# Side-chain replacements in an antibody against a MazG protein

The antibody Fv in this example covered a largely helical surface of a MazG nucleotide pyrophosphohydrolase domain-containing protein. Along this surface, acidic side chains were interspersed with small and hydrophobic residues. All structures and changes in binding described here were predicted by computation, not measured.

Target sequence: MSLADKMAEATYGAMELIVDELQAAEEKHPGWPSDPIHGTAIMVEEAGKATQAAIDCIYSDGDVERLRRMLARTGAMAVRALVNLEPAEQADNN

Starting antibody: VH: QVQLQQSGAELVKPGASVKLSCTPSGFSFKALSIQWVKQRPEQGLEWIGRIIVSLGNTKYDPKFQGKATITADTSSNTAYLQLSSLTSEDTAVYYCASPDPLKLVVQGFAYWGQGTTVTVSS VL: DIEMTQSPSSLGVSVGEKVTMSCKSSQNLLLNVLKQNLLAWYQQKPGQSPKLLIYWASNRHSGVPDRFTGTGSGTDFTLTISSVKAEDLAVYYCQQYRKKPFTFGAGTKLELK

In silico complex, binder last:
């Protein structure tokens, strides 16, 4: 089994969840802020929800599927932030 | 190459349930996302839902909520579609399908099973 | 749900003809982060399963002959067969996978005159 095959086996499920949340996020909020502090804060908000979901799984009757969804949403916002990060010479176009 | 082998034809009565199987080969089962698609002559192709096998995570078209249940059994490397409370509207060919697991981004359904015909008759 | 409208419903052709068929979606299929339209084309011959021809609106799947070309963006898409062969006689479906539930067009049937 090639390295590419092993990588696909290990990561495909997680990447599909991230892509699912990315598609949903673009439908709900098609735009992305040009301010990198604002963009990063969006991801941090989702990470906070993921942390709360993890706490709920440990200390309450938390749903592991919610934790998976919040983690995937955090990953999706990181991807959006990276793709939309503008070069410095284009930052004043905002 | 991924191959998807589906279970044989079903003749069932209204009100019953049926469980269809899809057994992939040629790639790790846990690396697959198994999609289910219904085909009727007048209605064309309808996506039912999918399961991400490694995670047991499912998504359904709301039209099939309560009708369809998608599961996967990693001990037998088999995905299942269960259809409940069968009516004549459930008479169709049911396909399992999969995106190419070697791609990190969804590129449509590269692999399809041969289809299972379900006939609901009194 | 995103509605997919295919036209025509059927086409009569002779071997060697160039044919085009249309697929229109009720919503934009572009995913901005990928800069790709999440639109696929499938071929289904009688008694067979669908076969993937085109993904991302314009990319040929492995093994698909060069005579099949997908074009279009946003909501308007076209499949072109530059010179039809007898083996191309089938029903052609478009599918969006931009938004769940994934949806298919009703199909365009390609028939020999």
């Amino acid at each position: 089994m090639s390295l590419a095959d092993k990588m696909a086996e290990a990561t495909y499920g997680a990447m599909e969840l991230i892509v699912d949340e990315l598609q949903a996020a673009e439908e709900k909020h098609p735009g992305w802020p040009s301010d990198p502090i604002h963009g990063t804060a969006i991801m941090v908000e989702e990470a906070g929800k993921a942390t709360q979901a993890a706490i709920d799984c440990i200390y309450s009757d938390g749903d592991v599927e919610r934790l998976r969804r919040m983690l995937a949403r955090t990953g999706a916002m990181a991807v959006r932030a990276l793709v939309n990060l503008e070069p410095a010479e284009q930052a004043d176009n905002n | 190459q991924v191959q998807l082998q589906q279970s044989g034809a079903e003749l069932v009565k209204p009100g019953a349930s049926v469980k269809l199987s899809c057994t992939p080969s040629g790639f790790s089962f846990k690396a697959l996302s198994i999609q289910w698609v219904k085909q009727r002559p007048e209605q064309g192709l309808e996506w039912i839902g999918r399961i991400i096998v490694s995670l047991g995570n499912t998504k359904y078209d709301p039209k099939f909520q309560g009708k369809a249940t998608i599961t996967a059994d990693t001990s037998s490397n088999t995905a299942y579609l269960q259809l409940s409370s069968l009516t004549s509207e459930d008479t169709a060919v049911y396909y399992c399908a999969s995106p190419d697991p070697l791609k990190l981004v969804v590129q449509g359904f590269a692999y399809w099973g041969q289809g299972t015909t379900v006939t609901v008759s009194s | 749900d995103i509605e997919m409208t295919q036209s025509p419903s059927s086409l009569g052709v002779s071997v060697g003809e160039k044919v085009t068929m249309s697929c229109k979606s009720s919503q934009n299929l572009l995913l901005n982060v990928l800069k790709q339209n999440l639109l696929a084309w499938y071929q289904q011959k009688p008694g067979q399963s669908p076969k993937l021809l085109i993904y991302w609106a314009s990319n040929r799947h492995s093994g698909v002959p060069d005579r099949f070309t997908g074009t279009g963006s946003g909501t308007d898409f076209t499949l072109t067969i530059s010179s039809v062969k007898a083996e191309d006689l089938a029903v052609y479906y478009c599918q969006q996978y931009r938004k769940k539930p994934f949806t298919f067009g009703a199909g365009t049937k390609l028939e020999l005159k």

Numbering runs sequentially along each chain. Antibody residues are marked VH or VL, and unmarked residues belong to the target. Each mutant was compared with the baseline, the best design up to that point.

## VL valine 33 to leucine

Replacing VL valine 33 with leucine reduced predicted binding. In CDR-L1, both side chains rested against Leu22, Arg80 and Val83. Leucine also reached Glu26, but VL Asn32 lost its packing and backbone hydrogen bond there, suggesting that the extra bulk displaced this neighbor.

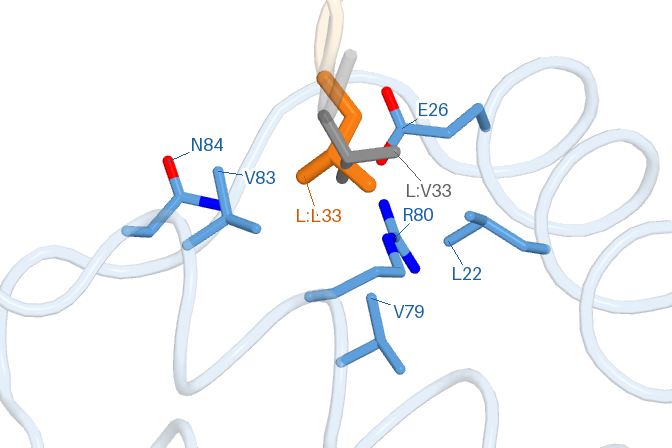
VL valine 33 (gray) to leucine (orange), with target residues including Leu22, Glu26, Arg80 and Val83 (blue). The close-ups each come from a single predicted structure, whose polar contacts are dashed; a bond that most other predictions lack is treated as absent in the text.

## VH serine 28 to tyrosine and VL lysine 100 to glutamate

This pair greatly reduced predicted binding. VH Ser28 had hydrogen-bonded to Glu9, and VL Lys100 had formed a salt bridge with Asp20. The mutant could not be placed reliably on the target. Charge repulsion and crowding by tyrosine were both plausible causes, but neither replacement was tested alone.

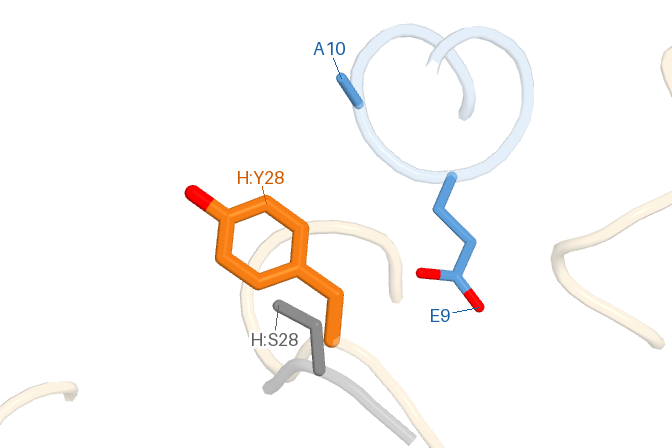
VH serine 28 to tyrosine, near Glu9 and Ala10.

## VL asparagine 32 to histidine

Predicted binding was unchanged with histidine here. Like asparagine, it lay against Glu26 and made a backbone hydrogen bond to it, an interaction that needs no particular side chain. Elsewhere, VH Ser28 lost its contacts with Glu9.

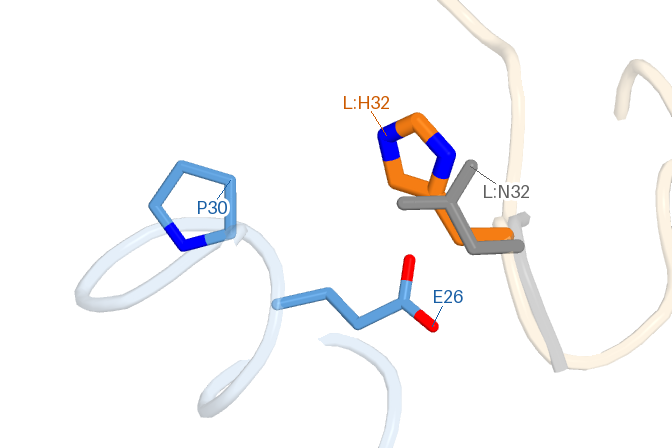
VL asparagine 32 to histidine, beside Glu26 and Pro30.

## VH serine 28 to glycine and VH leucine 102 to proline

Together, these replacements left predicted binding unchanged. Glycine hydrogen-bonded to Glu9 through its backbone, perhaps compensating for the missing serine. In CDR-H3, proline touched Ala8 where leucine had touched Asp5, and VH Val105 gained contact with Glu16.

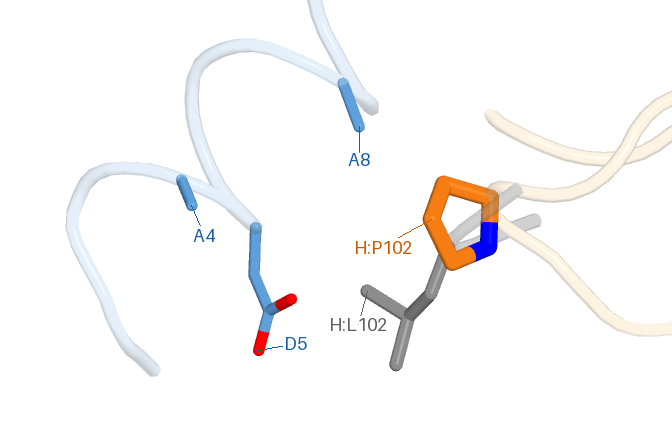
VH leucine 102 to proline, with Ala4, Asp5 and Ala8.

## VH serine 33 to aspartate

Aspartate at this CDR-H1 position reduced predicted binding. Serine had hydrogen-bonded to Glu16, whereas aspartate put a negative charge beside it, and the salt bridge from VH Arg50 to Glu16 disappeared. Repulsion between the carboxylates probably disrupted this polar network.

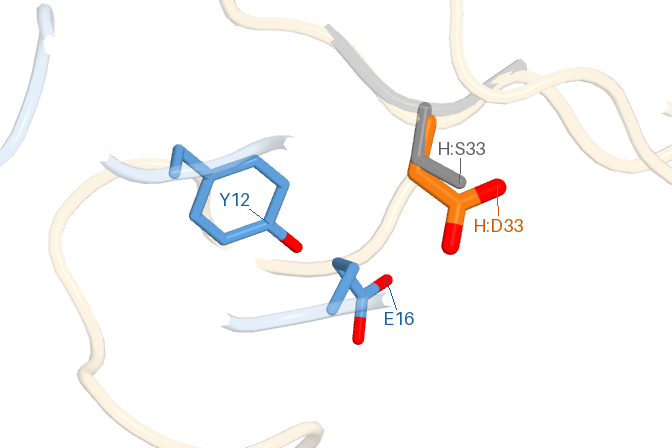
VH serine 33 to aspartate, near Tyr12 and Glu16.

## VH leucine 102 to asparagine and VL phenylalanine 102 to tyrosine

In this double mutant, predicted binding was unchanged. Asparagine gave up the leucine's contact with Asp5, while neither aromatic residue in CDR-L3 engaged the target consistently.

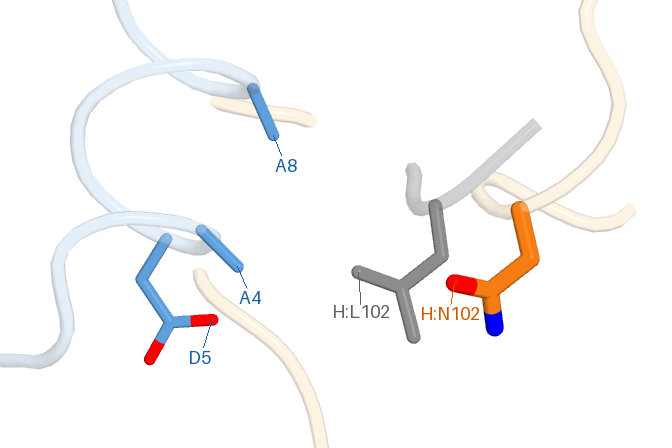
VH leucine 102 to asparagine, with Ala4, Asp5 and Ala8.

## VH leucine 102 to asparagine and VL leucine 31 to phenylalanine

The combination left predicted binding essentially unchanged. Asparagine again made no lasting contact. The larger phenylalanine kept Gln23 and Glu26 as partners and added Leu22, but VL Val33 lost contact with Val83, possibly offsetting the addition.

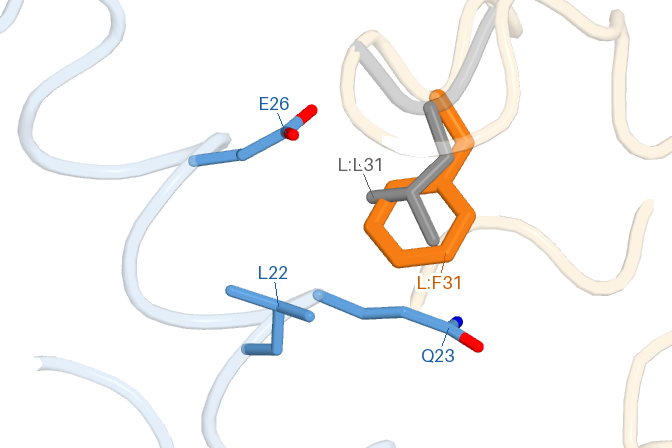
VL leucine 31 to phenylalanine, beside Leu22, Gln23 and Glu26.

## VH leucine 102 to asparagine

On its own, this replacement also left predicted binding unchanged. The leucine's contact with Asp5 therefore appeared dispensable, as might be expected of a hydrocarbon beside a charged residue. The starting antibody remained the baseline.

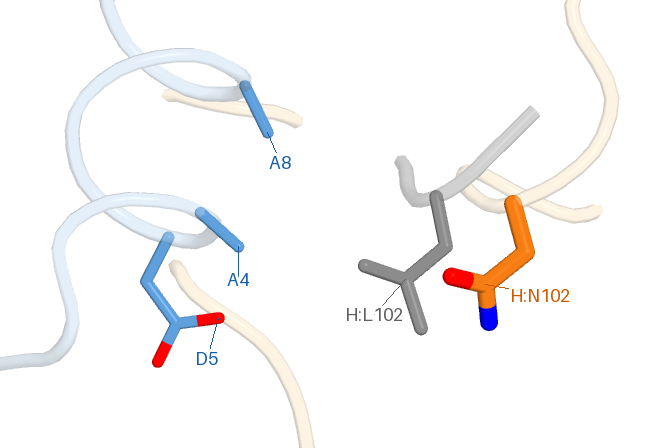
VH leucine 102 to asparagine, near Ala4, Asp5 and Ala8.

## VH leucine 55 to phenylalanine

Phenylalanine at this CDR-H2 position improved predicted binding, and the mutant became the baseline. Leucine had covered Gly13 and Leu17; the ring also reached Ala14 and Arg68. Glycine and alanine leave a shallow patch on a helix, which probably suited a broad, flat side chain. Elsewhere, VH Val106 gained contact with Val19, and VL Arg98 lost the hydrogen bond from its backbone to Gln23.

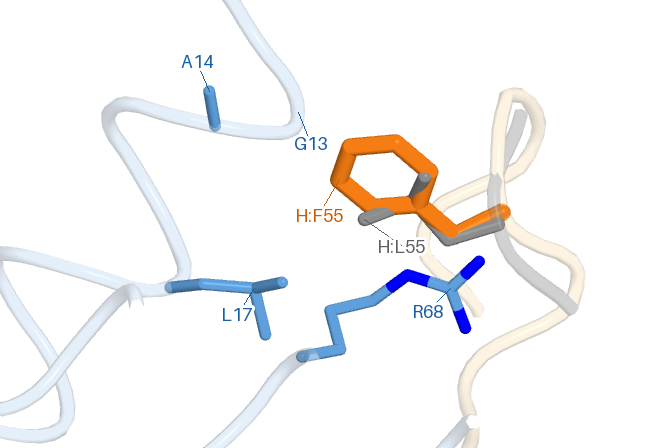
VH leucine 55 to phenylalanine, with Gly13, Ala14, Leu17 and Arg68.

## VH lysine 30 to leucine

Predicted binding was unchanged by this CDR-H1 replacement, which was not kept. Both residues leaned against Glu9, suggesting that the lysine's charge contributed little. VL Asn32 gained a hydrogen bond to Glu26, while VL Val33 lost touch with Val83.

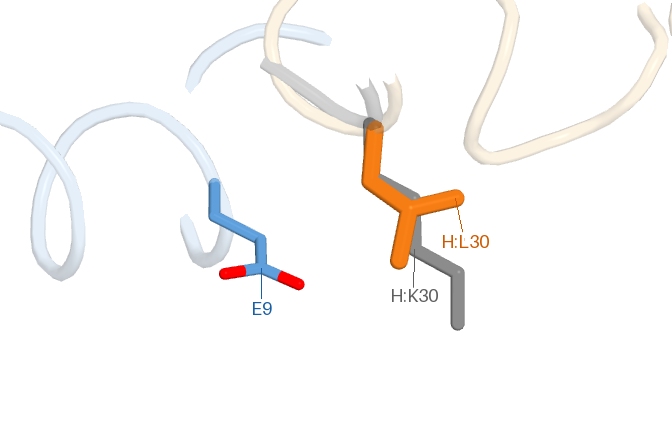
VH lysine 30 to leucine, beside Glu9.

## VL arginine 98 to proline

With proline at this CDR-L3 position, predicted binding was reduced. Arginine had hydrogen-bonded to the backbone of Gln23, which proline only grazed. VL Asn32 and VL Val33 also lost their backbone hydrogen bonds to Glu26, so the disturbance seemed to spread into CDR-L1.

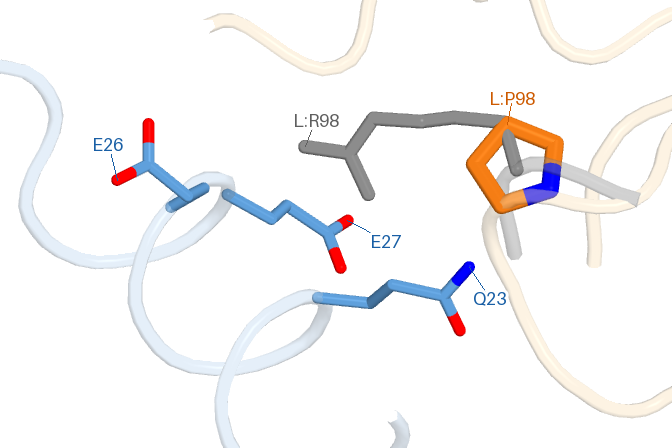
VL arginine 98 to proline, near Gln23, Glu26 and Glu27.

## VH asparagine 57 to glycine and VH proline 101 to isoleucine

This mutant showed reduced predicted binding. Glycine removed a hydrogen bond to Glu65. Isoleucine preserved the proline's contact with Tyr12, but VH Ala31, VH Phe55 and VH Leu102 parted from Ala8, Ala14 and Ala4, respectively. Either replacement could have loosened its loop.

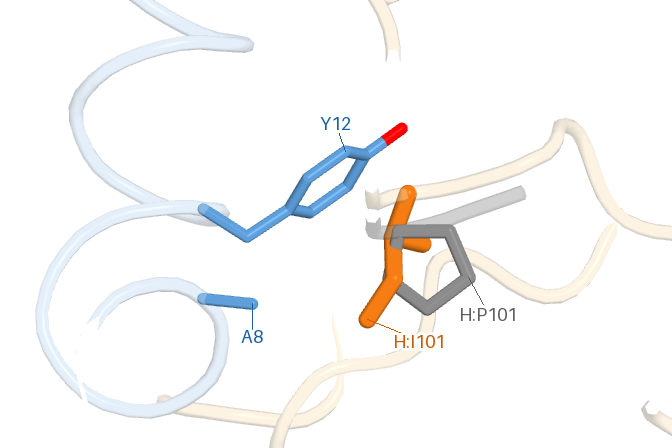
VH proline 101 to isoleucine, with Ala8 and Tyr12.

## VH valine 105 to proline

Predicted binding improved with proline at this CDR-H3 position, giving a new baseline. Valine had made no consistent contact, whereas proline nestled among Tyr12, Met15, Glu16 and Val19. Its compact ring probably fitted between successive helical turns, and its restricted backbone may have steadied the loop.

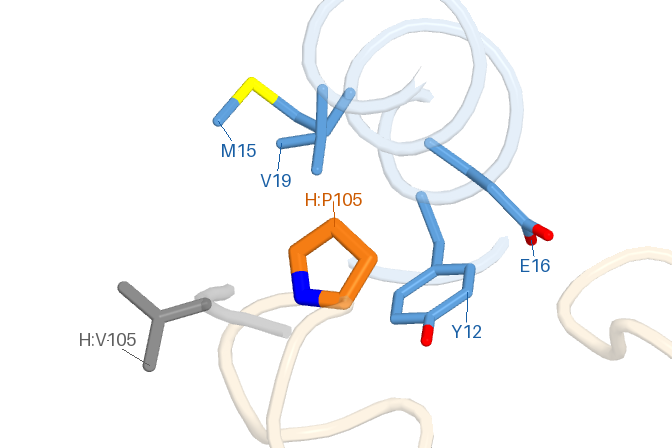
VH valine 105 to proline, with the old antibody superimposed on the new pose beside Tyr12, Met15, Glu16 and Val19.

## VH proline 101 to leucine

Leucine here reduced predicted binding. It pressed against Tyr12, which proline had only brushed in this baseline, yet VH Ala31 lost Ala8 and VH Leu102 lost Ala4. The same losses had accompanied isoleucine, suggesting that proline helped to seat the surrounding residues.

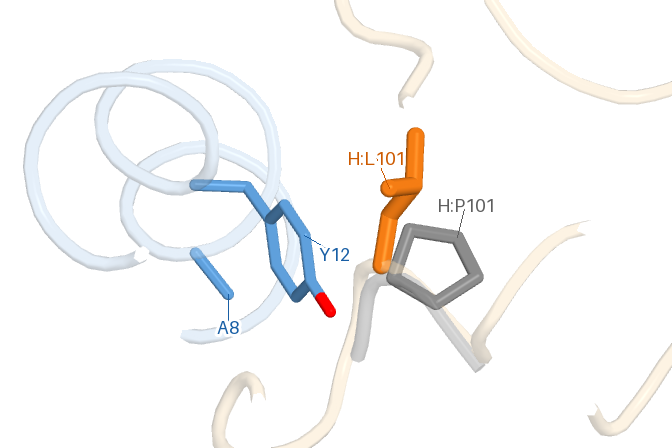
VH proline 101 to leucine, near Ala8 and Tyr12.

## VH serine 54 to glutamine and VL tyrosine 97 to leucine

The pair improved predicted binding, and both replacements entered the baseline. In CDR-H2, serine had scarcely reached Gly13, while the longer glutamine hydrogen-bonded to the backbone of Glu9. Leucine retained the tyrosine's backbone hydrogen bond to Gln23, and VH Pro101 settled against Tyr12. The new bond was a plausible explanation, although the two replacements were never separated.

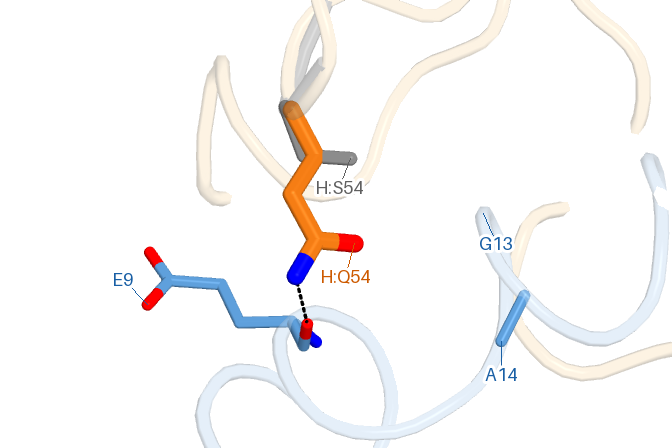
VH serine 54 to glutamine, with Glu9, Gly13 and Ala14.

## VL asparagine 32 to lysine and VL leucine 38 to tyrosine

These CDR-L1 replacements left predicted binding unchanged and were not kept. Lysine maintained the backbone hydrogen bond to Glu26 but traded the side-chain bond for one to the backbone of Pro30. Tyrosine, like leucine, only skimmed the target. VL gained packing against Leu22 and Gln23 while VH Pro101 lost it against Tyr12, so the changes may have canceled out.

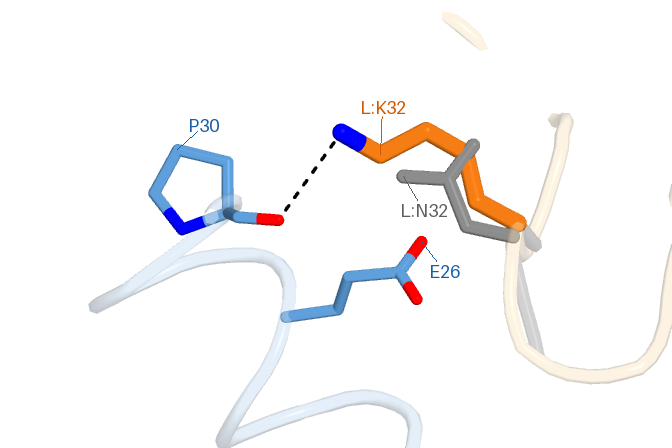
VL asparagine 32 to lysine, beside Glu26 and Pro30.

## The final design

The best design combined VH leucine 55 to phenylalanine, VH valine 105 to proline, VH serine 54 to glutamine and VL tyrosine 97 to leucine. Its predicted binding was greatly improved over that of the starting antibody, and its interface was modeled with confidence.

Final antibody: VH: QVQLQQSGAELVKPGASVKLSCTPSGFSFKALSIQWVKQRPEQGLEWIGRIIVQFGNTKYDPKFQGKATITADTSSNTAYLQLSSLTSEDTAVYYCASPDPLKLPVQGFAYWGQGTTVTVSS VL: DIEMTQSPSSLGVSVGEKVTMSCKSSQNLLLNVLKQNLLAWYQQKPGQSPKLLIYWASNRHSGVPDRFTGTGSGTDFTLTISSVKAEDLAVYYCQQLRKKPFTFGAGTKLELK

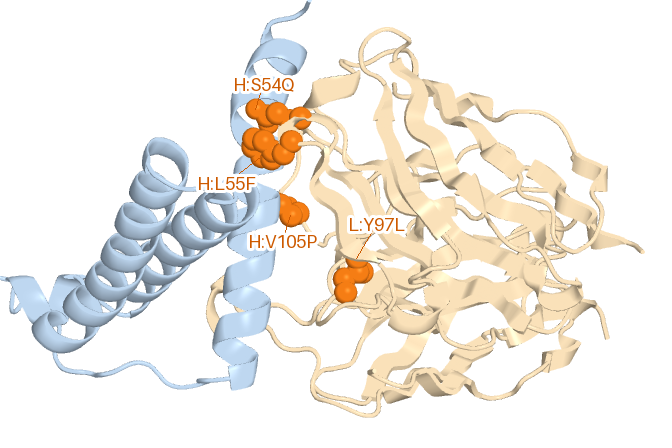
The final complex, with the target in pale blue, the antibody in pale orange and the replaced side chains as orange spheres.

## What this target wants from a binder

The predictions favored rings laid against the helix: an aromatic one at VH 55, over Gly13, Ala14 and Leu17, and proline at VH 105, among Tyr12, Met15, Glu16 and Val19. Glutamine at VH 54 and leucine at VL 97 were favored as a pair.

The favored design met the acidic residues with positive charges (VH Arg50 for Glu16 and Asp20, VL Lys100 for Asp20, VL Lys99 for Glu27) or neutral hydrogen-bond donors (VH Ser33 for Glu16, VH Asn57 for Glu65). Hydrogen bonds involving backbone atoms held the VL loops to Gln23 and Glu26.

VH 30, VH 102 and VL 32 tolerated the replacements tried. The predictions disfavored an acidic side chain beside Glu16, leucine in place of VL Val33, proline at VL 98 and a larger aliphatic residue in place of VH Pro101. Each of those mutants lost contacts beyond the replaced residue, so a side chain is best judged together with its effect on its neighbors.